Researcher: A methionine on a helix, with a pair of glutamates further along it, marks this site on Klebsiella aerogenes TolA, a cell envelope integrity protein.

The target is: MLLLFASLPSSKPSSRATYARQIMTAIRAKMPDSVEYPGQTCRIRLSLQRDGTVNSATVEKGDEELCNTVVAAFMQADIPAAPDDDAYQTFKNTSIDFKA

The starting antibody Fv is: VH: QVQLQQSDAELVKPGASVKISCKASGYRLTYFLFHWAKQKPEQGLEWIGYILLGKGLTKYNEKFKGKATLTADKSSSTAYMQLNSLTSEDSAVYFCKRYPFDHWGQGTTLTVSS VL: DIQMTQSPASLSVSVGETVTITCRASENINKEVAWYQQKQGKSPQLLVYAASRLADGVPSRFSGSGSGTQYSLKINSLQSEDFGSYYCQHQNLFSSTFGGGTRLEIK

The two are predicted to dock like this:
Amino acid sequence: MLLLFASLPSSKPSSRATYARQIMTAIRAKMPDSVEYPGQTCRIRLSLQRDGTVNSATVEKGDEELCNTVVAAFMQADIPAAPDDDAYQTFKNTSIDFKA
Amino acid sequence: QVQLQQSDAELVKPGASVKISCKASGYRLTYFLFHWAKQKPEQGLEWIGYILLGKGLTKYNEKFKGKATLTADKSSSTAYMQLNSLTSEDSAVYFCKRYPFDHWGQGTTLTVSS
Amino acid sequence: DIQMTQSPASLSVSVGETVTITCRASENINKEVAWYQQKQGKSPQLLVYAASRLADGVPSRFSGSGSGTQYSLKINSLQSEDFGSYYCQHQNLFSSTFGGGTRLEIK
């Protein structure tokens, strides 16, 4: 395993982390500058296509005000295409936590 | 809790237009997603479309493009649905509903008498 | 568009019996299924969301299950207040489709 990792330039330990940041940046760009209740949380079940198209964003739990804002942001977000298959497989169906 | 209050029942002539309202109260929301549905007597529910209060973003079921027009007034937290060129096929109860949480208006009965 | 085929269209049963209502989606909908109860002249009321999660205040005799294209609502030990109409719904961020409904009547 170590030799395969060291010899594989396609090893992208940060591609999932990079795509996660890209998704969060795209969502935050469509949220208002502030939410009314500090400490609010919202958990979203996200489904994405490989090109970044949002299939669905379903509330699993959370504050209604924050969750409405997050859902509205997903409706408007410009999420980039997944950079590779590993990132796509990670985020095609995943849960994401938002905190105000 | 969000409460959704719809406008009263309407009796209208064929060819007319009607505007049904849905007022949200109980929260201070910047964005509020209103969905609309139609239910004819003894028939199932049929999705019409949605409007995002605050941004005015809309989407329609293809069957209702040209029939329904969704608008909203942010200052009064009220969504509106206008139905045009009414026929007897438009006689139904119309509901508004908030997504993603389960809050329904009480329904507005529309009767188009020919 | 996604189609939701609900069955049966009507069902006549006695208090205390167990009922299963099914919905088939035209494609995989990843548990994006809700179930509603509707009384005559009233708005629909949510029973189950995300295929299997019970809504707040709904009695535990109701349960939802399924995955992929096949989903079910089960009502154990029917009570007199359970008679009415039931609907499945596929809903995601951008679209919604209701099943045709099931009318549950007392025998």

Modeller: Every structure and change in binding here is computed, not measured. Numbering is sequential along each chain, and residues without VH or VL belong to the target.

Researcher: Does VH Leu52→Asp strengthen, weaken or preserve binding?

Modeller: Weakens it, by this estimate. In CDR-H2, leucine rests against the target's Ala72, while aspartate only grazes Met75. A charge probably suits this nonpolar helix face poorly.

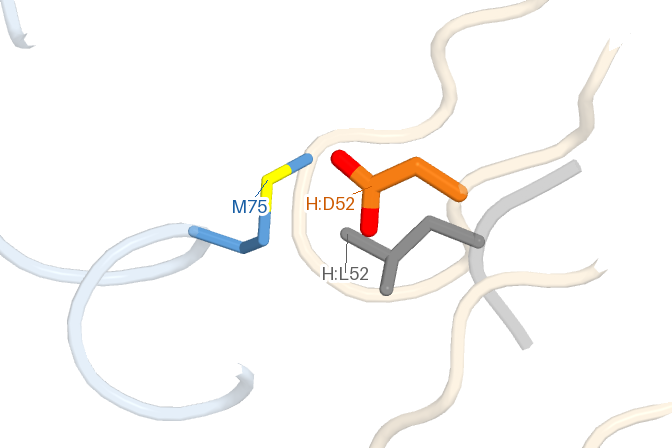
VH Leu52→Asp near Met75, with the old side chain gray, the new one orange and target residues blue. These views use one predicted model apiece and draw its polar contacts as dashes; the text counts only contacts that most of the models share.

Researcher: Is predicted binding stronger or weaker with VH His103→Tyr and VL Leu93→Trp?

Modeller: Neither; about equal. Tyrosine keeps histidine's hydrogen bond to Glu64. In CDR-L3, tryptophan retains leucine's contacts with Phe74 and Met75, trading Val71 for Val54 through Ala57. The parent sequence, our best so far, stays.

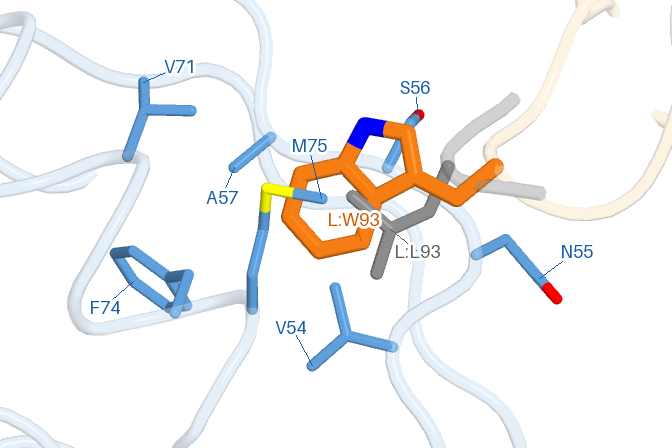
VL Leu93→Trp with Val54 through Ala57, Val71, Phe74 and Met75.

Researcher: What's the verdict on VL Asn30→Lys?

Modeller: Unfavorable: weaker predicted binding. This CDR-L1 asparagine only brushes Ser47 and Asn93, and the variant cannot be placed reliably, so contacts don't explain the loss.

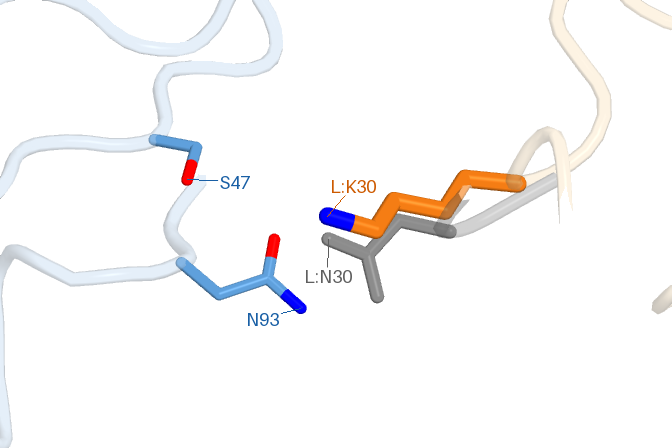
VL Asn30→Lys beside Ser47 and Asn93.

Researcher: Does pairing VH Arg28→Leu with VH Tyr31→Lys favor binding?

Modeller: Disfavors it, in the prediction. Within CDR-H1, arginine skims Glu36 and Glu65, while tyrosine lies against Pro32 and Ala72. Losing the ring may matter, but the variant's pose is uncertain and neither swap is isolated.

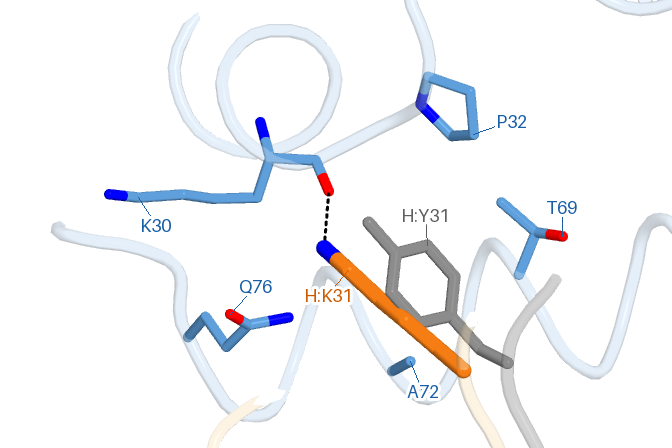
VH Tyr31→Lys near Lys30, Pro32, Thr69, Ala72 and Gln76.

Researcher: Does VL Phe94→Lys retain, exceed or fall short of the parent sequence's binding?

Modeller: It is predicted to fall far short. Phenylalanine in CDR-L3 covers Val54 and Met75. No dependable pose emerges with lysine, whose charge is probably unwelcome on that greasy patch.

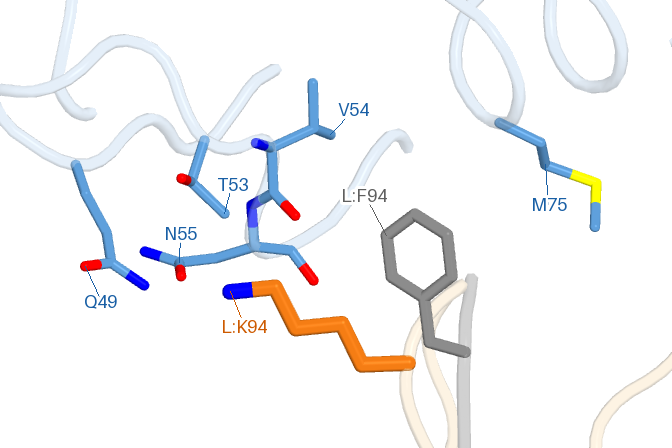
VL Phe94→Lys, overlaid on the earlier pose, near Val54, Asn55 and Met75.

Researcher: What is your estimate for VH Pro100→Tyr?

Modeller: It strengthens binding, by this estimate. Proline in CDR-H3 touches only Val59. Tyrosine also reaches Glu64 and Cys67 and hydrogen-bonds to the Gly62 backbone, while its own backbone bonds to Asn68. A large ring with a polar tip seems to suit this junction of strand and helix. This variant becomes the parent sequence.

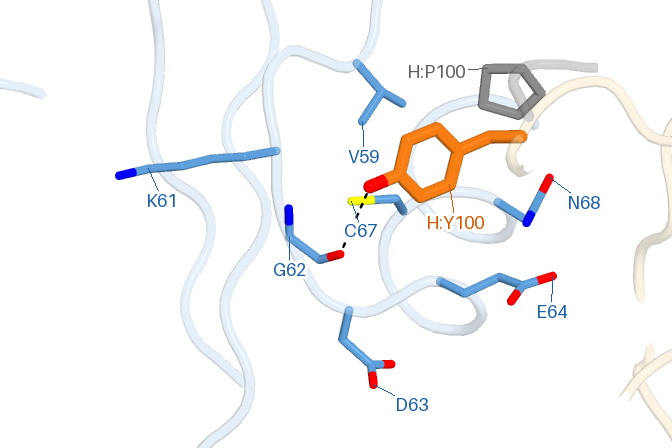
VH Pro100→Tyr among Val59, Gly62, Glu64, Cys67 and Asn68.

Researcher: Stronger or weaker with VH Tyr31→Asp and VL Glu32→Gln?

Modeller: Much weaker, as modelled. Tyrosine's contacts with Pro32, Thr69 and Ala72 shrink to a glancing one with Ala72. Glutamine keeps glutamate's hydrogen bond to Ser56 but loses the one to Thr58. Either change could contribute.

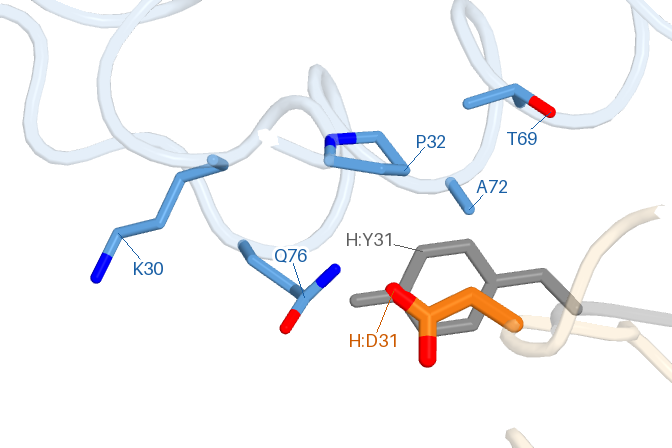
VH Tyr31→Asp near Pro32, Thr69 and Ala72.

Researcher: And the verdict on VL Tyr49→Lys?

Modeller: Very unfavorable: far weaker predicted binding. This framework tyrosine just brushes Glu60 and Lys61, and lysine makes no lasting contact. VH Tyr100 loses Gly62, Glu64 and Cys67, so the framework ring may help position CDR-H3.

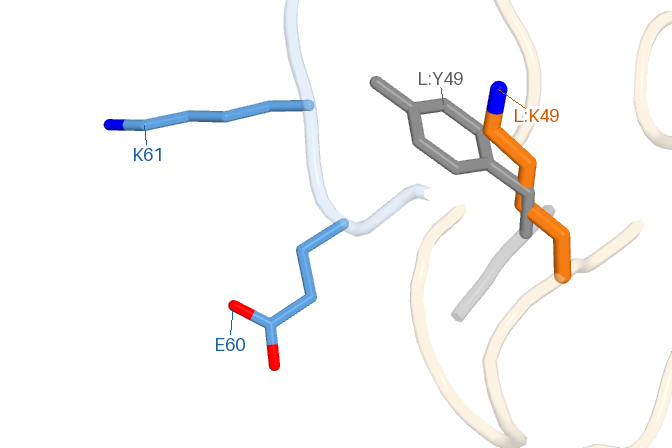
VL Tyr49→Lys beside Glu60 and Lys61.

Researcher: Does VH Tyr31→Asp with VL Asn92→Tyr favor binding or disfavor it?

Modeller: Disfavors it, computationally. Aspartate loses the ring's hold on Pro32, Thr69 and Ala72, and the new CDR-L3 tyrosine meets Asn55 instead of Ser56. The whole pose moves, making blame hard to assign.

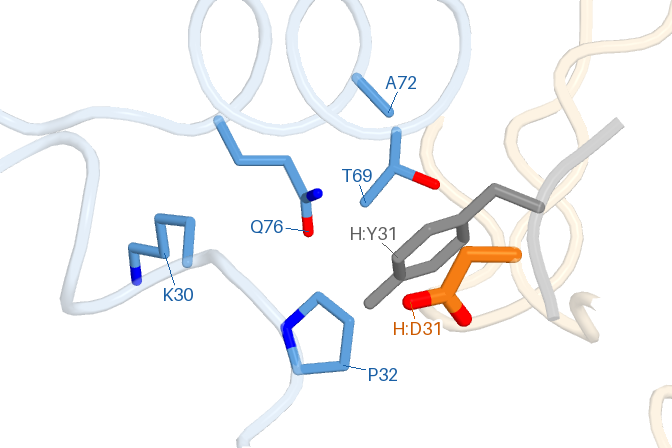
VH Tyr31→Asp with Pro32, Thr69 and Ala72 nearby.

Researcher: How do VL Arg53→Lys and VL Phe94→Asn compare with the parent sequence?

Modeller: Predicted binding falls far short. In CDR-L2, lysine replaces arginine's hydrogen bond to the Glu60 backbone with a salt bridge to that residue. Asparagine hardly reaches Val54 and Asn55, which phenylalanine covers, and the pose shifts. Given the earlier swap there, I suspect the lost ring.

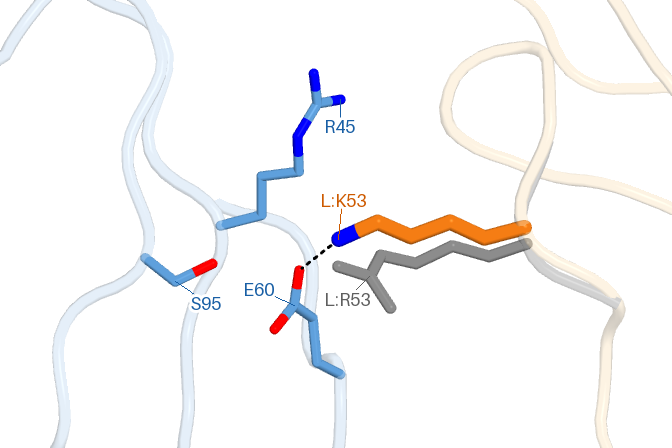
VL Arg53→Lys near Arg45, Glu60 and Ser95.

Researcher: Does VH Arg98→Ile strengthen, weaken or preserve binding?

Modeller: Weakens it, by this estimate. The CDR-H3 arginine forms salt bridges with Glu64 and Glu65 and leans on Asn68. Isoleucine only grazes Asn68, and this acidic stretch probably misses the positive charge.

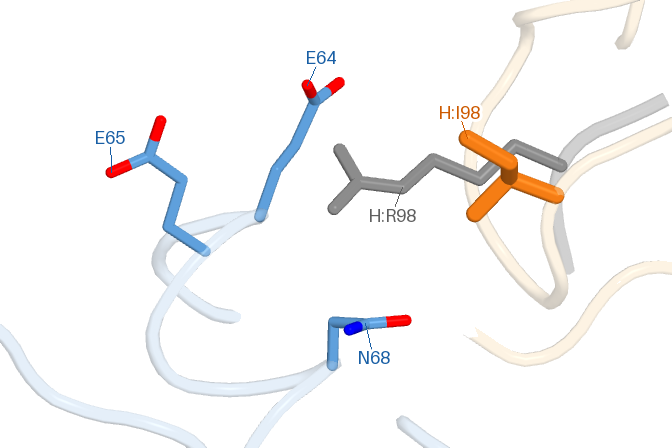
VH Arg98→Ile facing Glu64, Glu65 and Asn68.

Researcher: Stronger or weaker with VL Leu93→Val and VL Ser96→Trp?

Modeller: Neither; the predictions are about equal. Valine keeps Val71 and Met75, exchanging Phe74 for Ala57. Neither serine nor tryptophan engages the target steadily. The parent sequence stays.

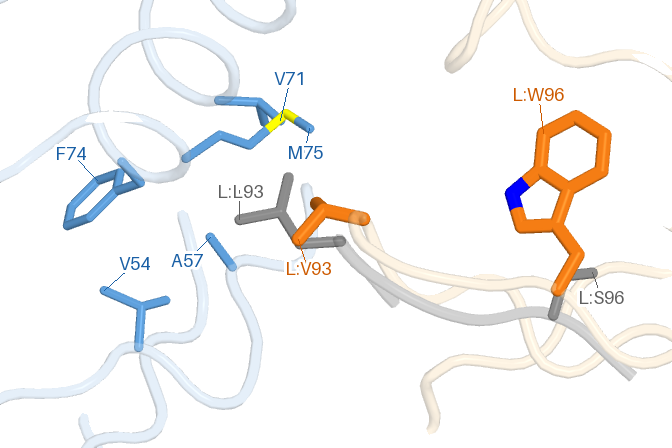
VL Leu93→Val and VL Ser96→Trp, with Val54, Ala57, Val71, Phe74 and Met75.

Researcher: What's the verdict on VH Leu33→Arg with VH Leu52→Ala?

Modeller: Very unfavorable: much weaker predicted binding. The leucines touch Met75 and Ala72 respectively. The variant has no trustworthy pose, but adding charge while trimming nonpolar surface plausibly spoils the fit to this helix.

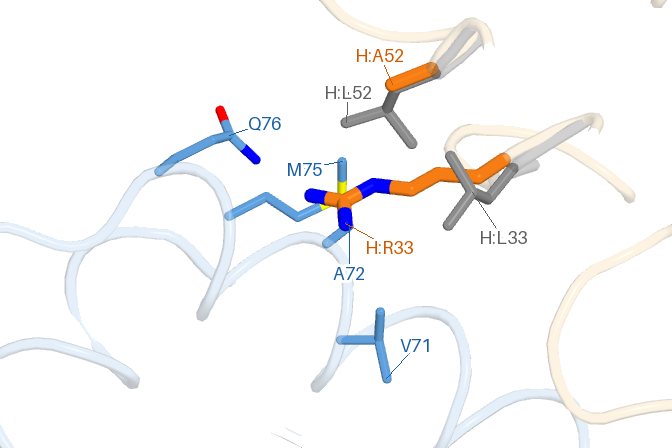
VH Leu33→Arg and VH Leu52→Ala, overlaid on the earlier pose, near Val71, Ala72, Met75 and Gln76.

Researcher: Does VH Leu57→Pro favor binding?

Modeller: Disfavors it, as modelled. Leucine skims Met75 and Gln76, whereas proline settles against Gln76 and VL Asn92 loses Ser56. That explains little, though proline may constrain CDR-H2.

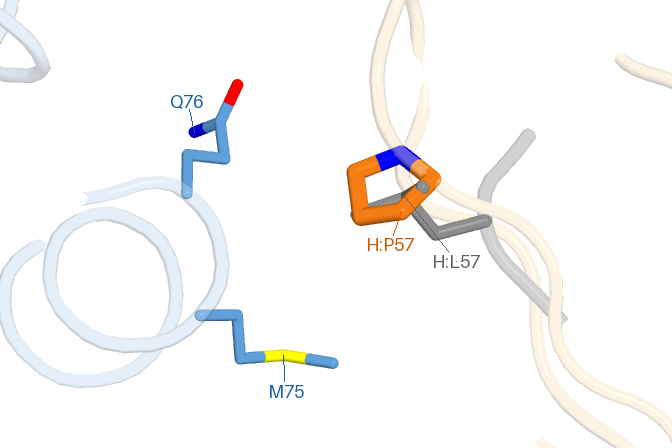
VH Leu57→Pro beside Met75 and Gln76.

Researcher: With VL Gln91→Leu and VL Asn92→His, is the parent sequence's binding retained?

Modeller: The prediction falls short of it. Leucine loses glutamine's faint contact with Thr58, and histidine only brushes Asn55 and Ser56, where asparagine sits against Ser56. VH Tyr100 also loses Gly62 and Glu64, so the effect may spread beyond CDR-L3.

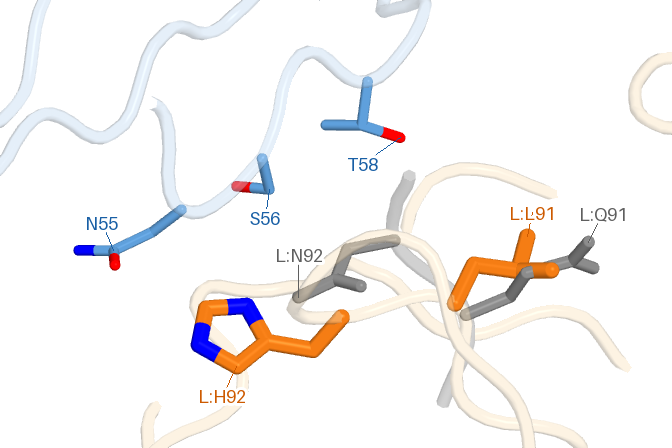
VL Gln91→Leu and VL Asn92→His near Asn55, Ser56 and Thr58.

Researcher: What is your estimate for VH Leu29→Glu with VL Arg53→Glu?

Modeller: The pair strengthens binding, by this estimate, and is carried forward. Leucine hardly reaches Glu65, while the new VH glutamate meets Tyr37 and Glu65 despite the like charge. VH Arg28 gains a salt bridge to Glu65 as VH Arg98 loses its own. The VL swap gives up the hydrogen bond to Glu60's backbone but removes a positive charge beside Lys61, possibly easing repulsion. Neither swap can take sole credit.

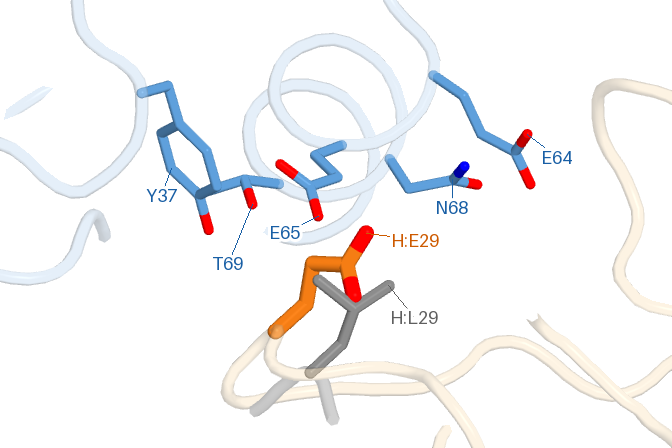
VH Leu29→Glu near Tyr37, Glu64, Glu65, Asn68 and Thr69.

Researcher: Which design is best overall?

Modeller: The one carrying VH Pro100→Tyr, VH Leu29→Glu and VL Arg53→Glu. Its predicted binding is far stronger than the start's, with moderate confidence in the interface.

Its sequence is: VH: QVQLQQSDAELVKPGASVKISCKASGYRETYFLFHWAKQKPEQGLEWIGYILLGKGLTKYNEKFKGKATLTADKSSSTAYMQLNSLTSEDSAVYFCKRYYFDHWGQGTTLTVSS VL: DIQMTQSPASLSVSVGETVTITCRASENINKEVAWYQQKQGKSPQLLVYAASELADGVPSRFSGSGSGTQYSLKINSLQSEDFGSYYCQHQNLFSSTFGGGTRLEIK

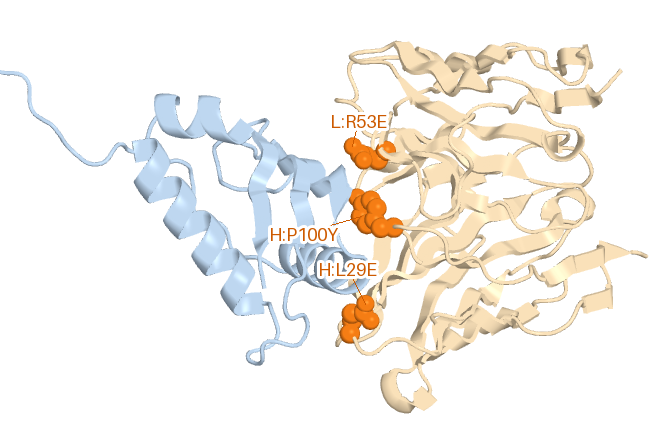
The final complex, with the target pale blue, the binder pale orange and the changed side chains as orange spheres.

Researcher: What does this target want from a binder?

Modeller: The predictions favor nonpolar cover over Val54, Val71, Ala72 and Met75, supplied by VH Leu33, VH Leu52, VL Phe94 and VL Leu93, though that last position seems flexible about size. They favor tyrosine at VH 100, which in the final pose lies against Thr58, Val59 and Val71 and bonds to the Ala57 backbone. They also support keeping VL Tyr49 and probably VH Tyr31.

Around that core, they favor VH Arg98 facing Glu64, and polar partners such as VL Glu32 and VL Asn92 along the strand from Asn55 to Thr58. Glutamates at VH 29 and VL 53 are supported only as a pair. They disfavor charges against the nonpolar patch, lysine at VL 30 and proline at VH 57.